The target is an anti-sigma factor antagonist from Amycolatopsis, possibly a single domain of the full protein.

Target sequence: MSQPPGSLKLETTWPQDGLAVVVVGGDLDMLTAPRLRGVLDELLARSPKAIVVDLTSVEFLGSAGLAALMRAHEQAGDVRLRIVAPAREVHRAFTVTGLDEVLALYPTREAALTAV

The site is a largely helical surface spanning target residues S63 to E74 and T95 to V102, where nonpolar side chains lie near the acidic E74 and E101. The binder is a 125-residue nanobody, numbered sequentially along its chain and not by an antibody scheme.

Starting binder sequence: QVQLQESGGGLVQAGGSLRLSCAASGHTSRLRGMGWFRQAPGKEREFVGAIRLKDGSTSYADSVKDRFTISRDNAKNTVYLEMNNLKPEDTAVYYCAATIAGPGLNKDPELYLYWGQGTQVTVSS

Folding the sequences together gives this model.
Amino acid sequence: MSQPPGSLKLETTWPQDGLAVVVVGGDLDMLTAPRLRGVLDELLARSPKAIVVDLTSVEFLGSAGLAALMRAHEQAGDVRLRIVAPAREVHRAFTVTGLDEVLALYPTREAALTAV
Amino acid sequence: QVQLQESGGGLVQAGGSLRLSCAASGHTSRLRGMGWFRQAPGKEREFVGAIRLKDGSTSYADSVKDRFTISRDNAKNTVYLEMNNLKPEDTAVYYCAATIAGPGLNKDPELYLYWGQGTQVTVSS
């Protein structure tokens, strides 16, 4: 797959049946967010119990990245979408847009993996 | 899912008025804001105005301030764009959009997940 001009790393793992983890690193902007959107669309099509999107290594989260997460939330149905947003700048992107009231945010991957 | 349907576009003389409507259907209870954007040929889609569904407050682009008004009906599933003192530069396809993001008065089109198909407004001189 071609790499975008901005750097983005995506790795998907399945630590348990029905539980996917997408580890995201680098920049989520207009150039890179479509790859995250594609991964989330593929995972949602499998109807897992939960998807954890781990933003721990994200350096920049722009509105296009937020839009990818909002779309996944709206398409999730019974799939539980859990967002790990530990960095203050990344977490602030959710609070400024009010998406912390819509999306399930966790301070650590452990908290997101053990959530009910 | 949310579906948006615009109506009310057409041809109008400069100085005239036009009222656009946008009806929302589907899972509308999650919506926090609705907005109007427009796109003239060869230009980027630009923000026109938005309304916060919680309290009805509005925000407008400078180019349309004092000429355009956004309102909603009591059902809160339909918003309107009243356009007064229209100018040839207002000619564009007008799009209704909706967001689940707060504060609901977003100018950034990326924060709107739901879009109508657009309605043409043509202002002749």

The starting design engages mainly through CDR3, while R30 and R32 in CDR1 form salt bridges with target E74 and E101, respectively. All structures and binding effects described here are computed, and none is measured experimentally.

## Variant 1: I100->S, E110->S, L111->V

In the starting CDR3, I100 rests against target M70 and E74, E110 against S63, and L111 against S63 and L66. With all three mutated, the binder is predicted to bind far more loosely. It cannot be placed reliably on the target. Lost nonpolar surface is a plausible cause, but the individual effects cannot be separated.

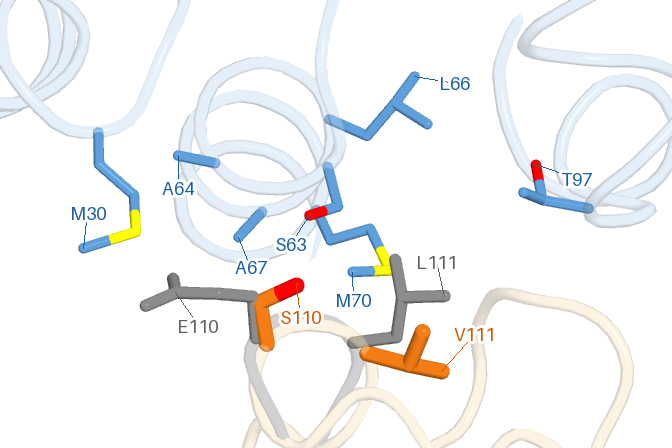
E110->S and L111->V are overlaid on the earlier pose near target S63, L66 and M70, with old side chains gray, new ones orange and target residues blue. Only one of the repeated predictions is pictured each time, with dashes for its possible hydrogen bonds; some don't hold up in repeat predictions, and the text doesn't count them.

## Variant 2: P103->L

Binder P103 only grazes target V96 and T97. The change to leucine seems to do essentially nothing for predicted binding and is not kept. Leucine makes fuller contact with both residues, a gain perhaps offset by the loss of proline's rigidity.

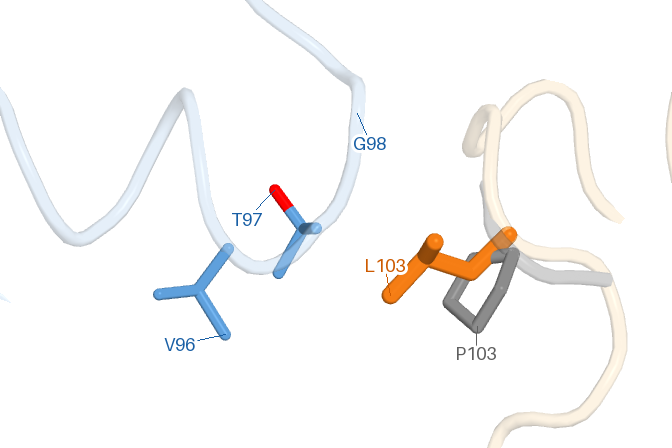
P103->L is shown beside target V96, T97 and G98.

## Variant 3: G102->P

Binder G102 forms a backbone-to-backbone hydrogen bond with target T97. Our model estimates that G102->P diminishes binding. Proline lies against target G98, but the hydrogen bond disappears, as does the salt bridge from binder R32 to target E101. Proline has no amide hydrogen to donate, and the missing backbone bond, with nothing to replace it, probably contributes.

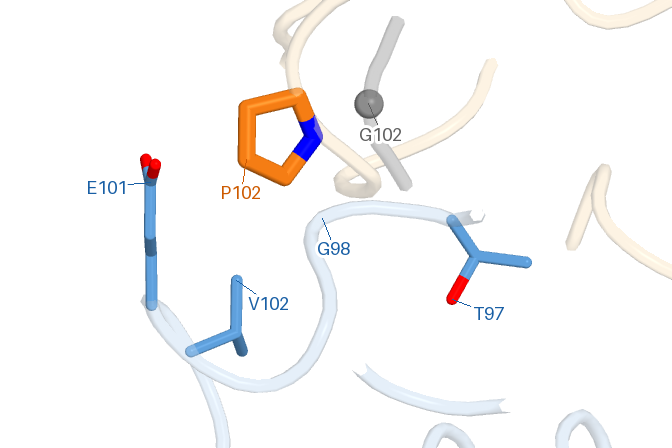
G102->P is shown with target T97, G98, E101 and V102.

## Variant 4: L113->S

Binder L113 lies against target M70 and R71. The L113->S variant is predicted to perform far worse than the running best. No dependable binding arrangement emerges, which suggests that a small polar residue cannot replace leucine against methionine and the aliphatic stem of arginine.

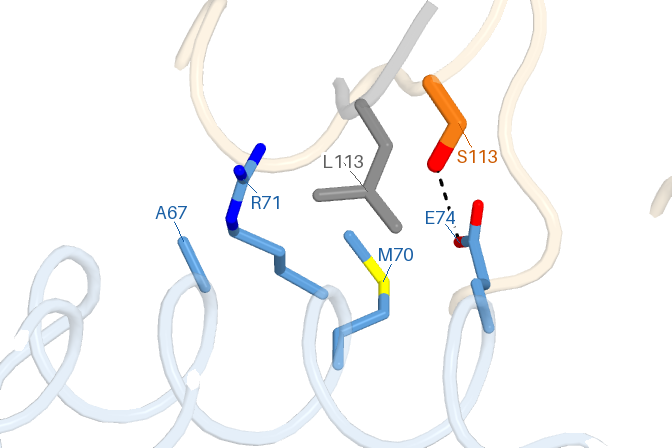
L113->S is shown near target A67, M70, R71 and E74.

## Variant 5: E110->D, L111->M, L113->V

Binder E110, L111 and L113 together cover target S63, L66, M70 and R71. These mutations are expected to leave the binder much less able to bind, and its placement becomes uncertain. Each preserves charge or nonpolar character, so side-chain length and shape appear to matter in at least one of these positions.

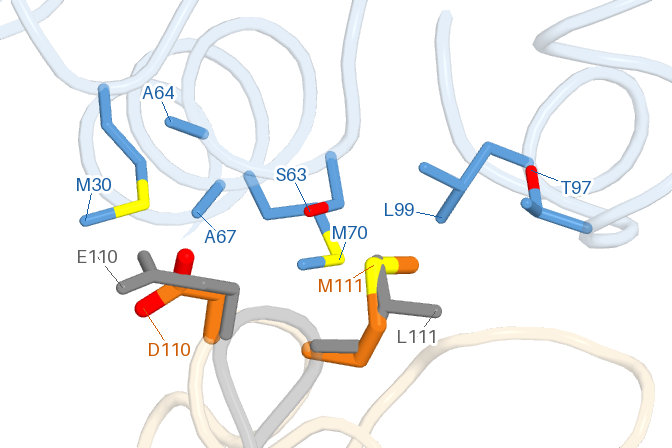
L111->M and E110->D are shown near target S63, A67, M70 and T97.

## Variant 6: L111->K

Binder L111 nestles against target S63 and L66. With lysine there, the binder is predicted to hold the target far more loosely. It adopts a different pose, in which the lysine meets target V96. The original location probably accommodates a charged group poorly.

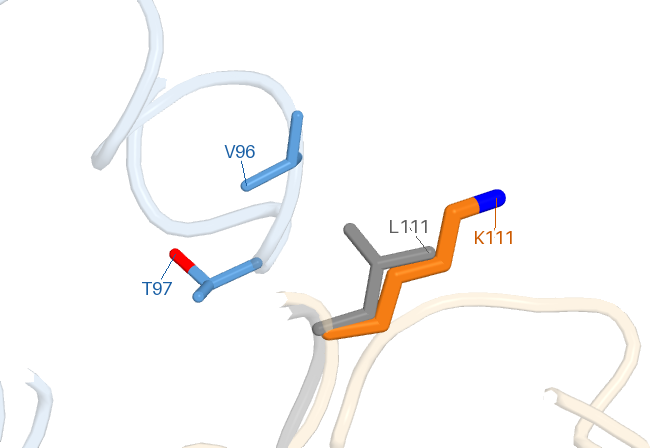
L111->K is shown near target V96 and T97, with the old binder overlaid on the new pose.

## Variant 7: L111->I

Here the same leucine, in contact with target S63 and L66, becomes its isomer. The change seems to hurt predicted binding severely. Isoleucine keeps S63 but touches target M70 in place of L66. Because size and polarity are unchanged, shape is the likely cause: branching nearer the backbone may put L66 out of reach.

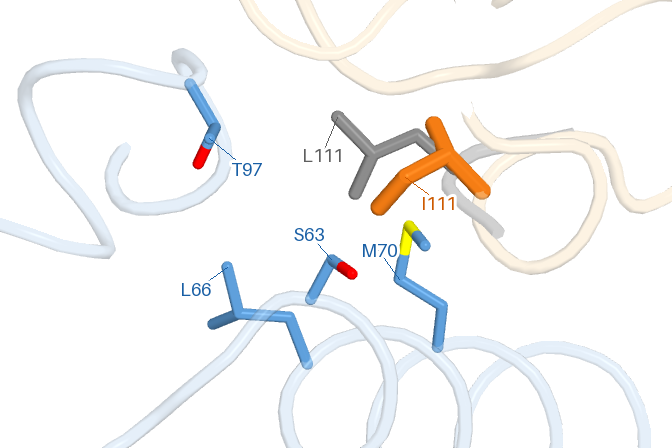
L111->I is shown among target S63, L66, M70 and T97.

## Variant 8: K107->G

Binder K107, in CDR3, has no persistent contact with the target. Our model estimates that K107->G boosts binding, and this variant becomes the running best. Glycine makes no lasting contact either, although binder R32 now touches target V102. The contacts do not clearly explain the gain; glycine may let the loop turn more easily.

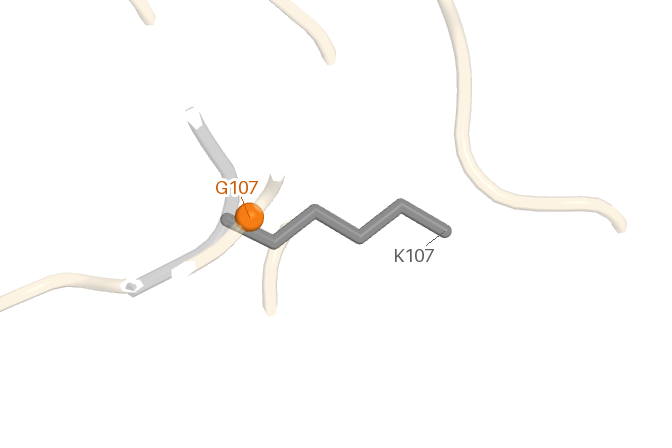
K107->G is shown with no target residue close enough to be drawn.

## Variant 9: I100->W

Binder I100 sits against target M70 and E74. In the prediction, the I100->W variant performs far worse than the running best. Tryptophan reaches target M70, H73, L99 and V102, but binder R30 loses its salt bridge to target E74, R32 loses target V102, and L111 loses a contact with target T97. The large ring probably displaces neighboring interactions.

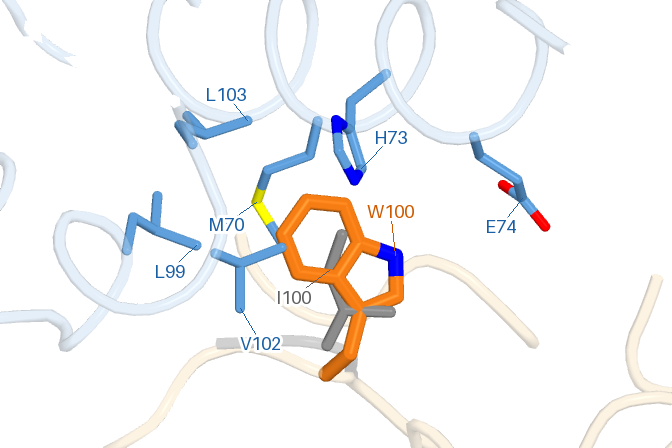
I100->W is shown among target M70, H73, E74, L99 and V102.

## Variant 10: I100->N, E110->N, Y114->M

Binder I100 contacts target M70 and E74, E110 contacts target S63, and Y114 hydrogen-bonds to target E74. The combined variant is expected to be far less able to bind. The model finds no reliable placement. A nonpolar side chain, a charge and a hydroxyl are removed together, so no single loss can be blamed.

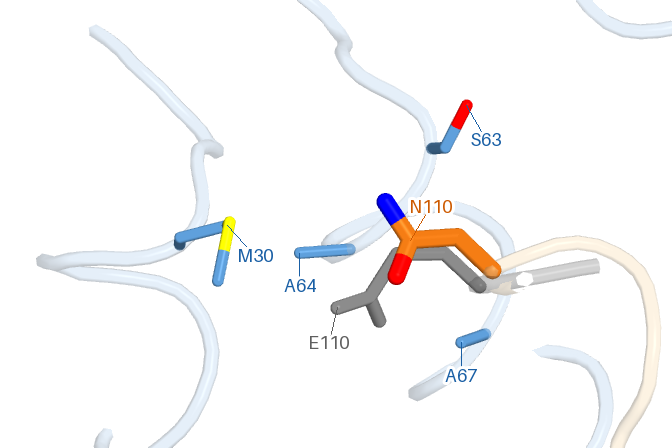
E110->N is overlaid on the earlier pose near target M30, S63, A64 and A67.

## Variant 11: G102->T

Binder G102 holds target T97 through a backbone hydrogen bond. With G102->T, the binder is predicted to bind more tightly, and this becomes the running best, with G107 retained. The hydrogen bond survives, while binder L111 loses its contact with target T97. No added contact explains the improvement, though threonine may steady the backbone in a bonding conformation.

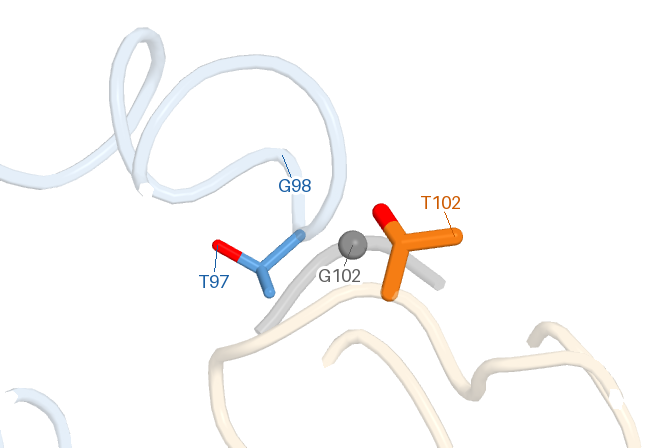
G102->T is shown beside target T97 and G98.

## Variant 12: T102->P

Binder T102 now supplies the backbone bond to target T97. The change to proline seems to hurt predicted binding. As before, proline touches target G98 and the bond goes unreplaced, a likely part of the cost. Binder R32 also loses target E101 and V102, and binder L111 loses target L66.

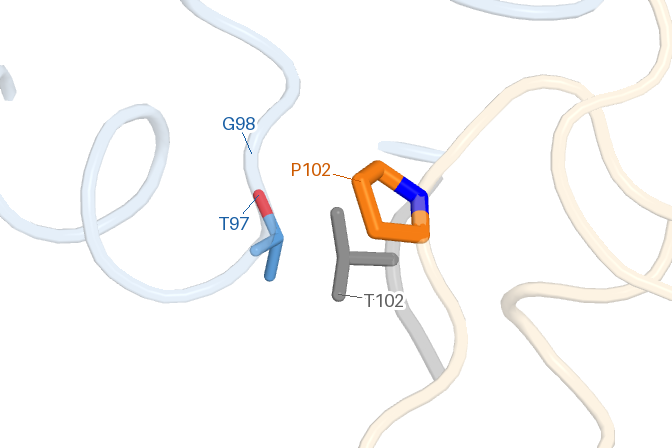
T102->P is shown next to target T97 and G98.

## Variant 13: L111->T

Binder L111 still contacts target S63 and L66. Our model estimates that L111->T greatly diminishes binding. Threonine only brushes target S63 and M70, and binder Y114 no longer rests against target E74. Like isoleucine, threonine branches near the backbone and misses L66, which again suggests a need for leucine's shape.

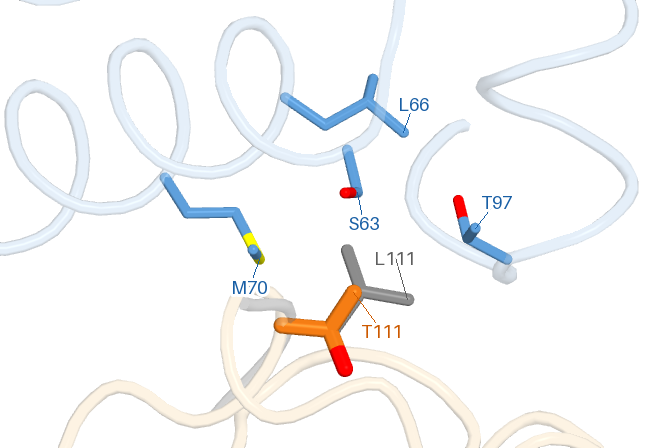
L111->T is shown among target S63, L66, M70 and T97.

## Variant 14: L113->A

Binder L113 covers target M70 and R71. The L113->A variant is computed to perform far worse than the running best. Alanine keeps no stable contact, and binder R32 loses target V102. Since serine and alanine both fare badly, the position probably needs enough nonpolar bulk to reach the helix.

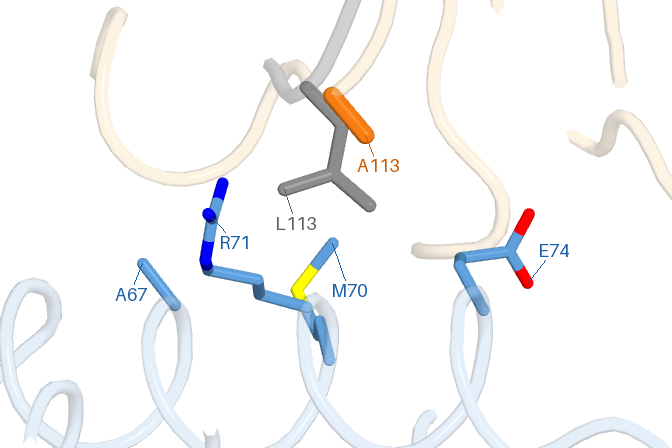
L113->A is shown near target A67, M70, R71 and E74.

## Variant 15: I100->W

In the running best, binder I100 touches target M70, E74 and V102. On this background, tryptophan is expected to leave the binder far less able to bind. The ring contacts target M70, H73, L99, V102 and L103, and binder A101 gains target M70. The salt bridge from binder R30 to target E74 breaks again, suggesting that added contacts do not compensate for crowding.

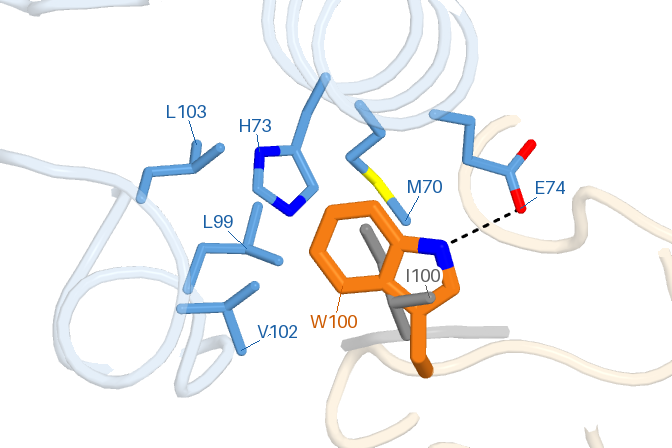
I100->W is shown with target M70, H73, E74, L99, V102 and L103.

## Variant 16: R30->L

Binder R30, in CDR1, pairs its charge with target E74. With R30->L, the binder is predicted to bind more loosely. Leucine makes only marginal contact with E74 and cannot form a salt bridge. The penalty is smaller than for I100->W, so this bridge probably explains only part of tryptophan's effect.

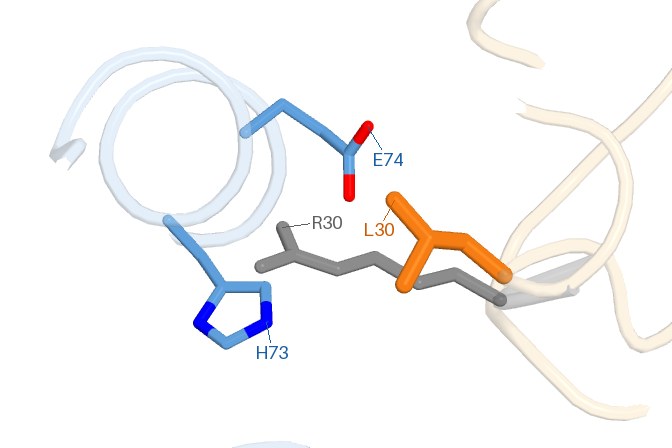
R30->L is shown near target H73 and E74.

## Variant 17: A101->F

Binder A101 fits against target L99. The change to phenylalanine seems to hurt greatly in the prediction. The binder can no longer be positioned with confidence, probably because the space beside L99 admits a methyl group but not an aromatic ring.

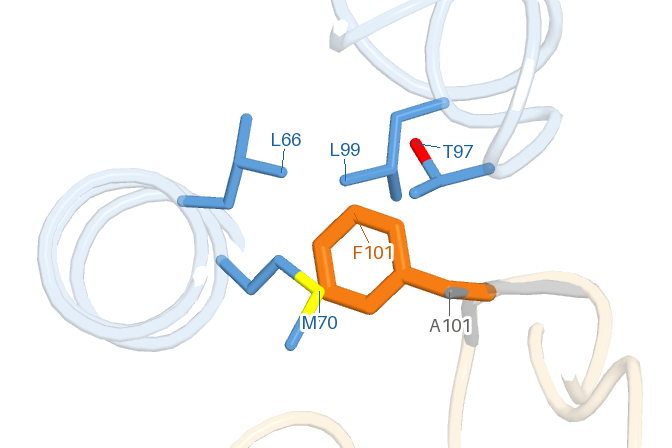
A101->F is overlaid on the earlier pose among target L66, M70, T97 and L99.

## Variant 18: G33->L, T102->P, P103->L

Binder G33 in CDR1 and P103 in CDR3 have no persistent target contacts, while T102 makes the backbone bond to target T97. Our model estimates that these mutations together boost binding, giving a new running best.

Binder P102 lies against target G98 and V102, and binder L103 now forms the backbone bond with T97 and also rests against it. Binder L33 has no lasting contact. Elsewhere, binder I100 gains target H73, L105 gains target V96, and L111 regains target T97, while R32 loses target E101 and V102.

Moving the proline one position earlier plausibly frees the backbone at 103 to take over the hydrogen bond. This would explain why proline at 102 is tolerated here but not alone. However, P103->L was neutral by itself on the starting design and G33->L is never isolated, so the credit belongs to the combination.

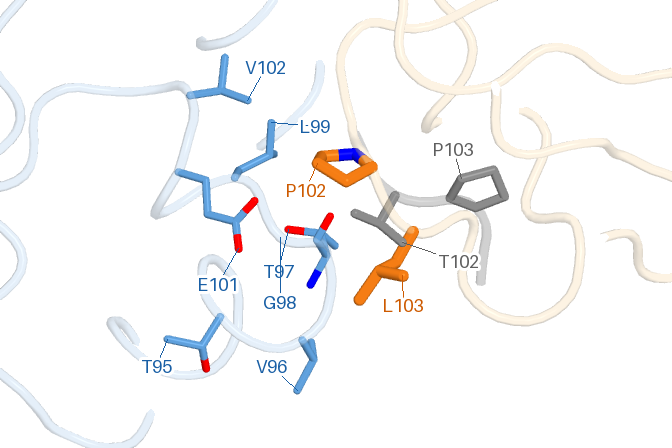
T102->P and P103->L are shown along target T95 to L99, with E101 and V102 nearby.

## Overall best design

Variant 18 is the best design overall, carrying G33->L, G102->P, P103->L and K107->G relative to the start. It is predicted to bind far better than the starting design, with a confidently modelled interface.

Final binder sequence: QVQLQESGGGLVQAGGSLRLSCAASGHTSRLRLMGWFRQAPGKEREFVGAIRLKDGSTSYADSVKDRFTISRDNAKNTVYLEMNNLKPEDTAVYYCAATIAPLGLNGDPELYLYWGQGTQVTVSS

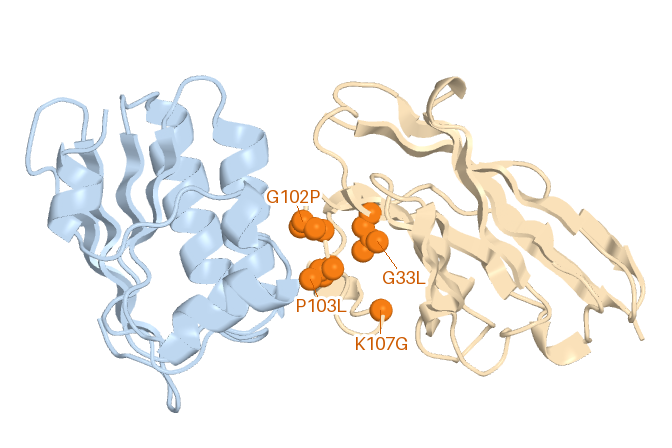
The final complex is shown with the target pale blue, the binder pale orange and side chains that differ from the start as orange spheres.

## What the target favors

The predictions favor closely fitted nonpolar side chains in CDR3: isoleucine at binder position 100 against target M70, alanine at 101 against target L99, leucine at 111 against target S63 and L66, and leucine at 113 against target M70 and R71. They also favor a backbone hydrogen bond to target T97, from either binder position 102 or 103, and glycine over lysine at binder position 107.

At the polar edges, the predictions favor binder R30 paired with target E74, whereas the bridge from binder R32 to target E101 appears dispensable in the final design. Binder Y114 contacts target E74, and binder D108 and E110 contact target S63, but none is tested alone.

The changes to avoid, according to the predictions, are large aromatic rings at binder positions 100 and 101, lysine or beta-branched residues at 111, small residues at 113, and proline at 102 unless another residue takes over the bond to target T97.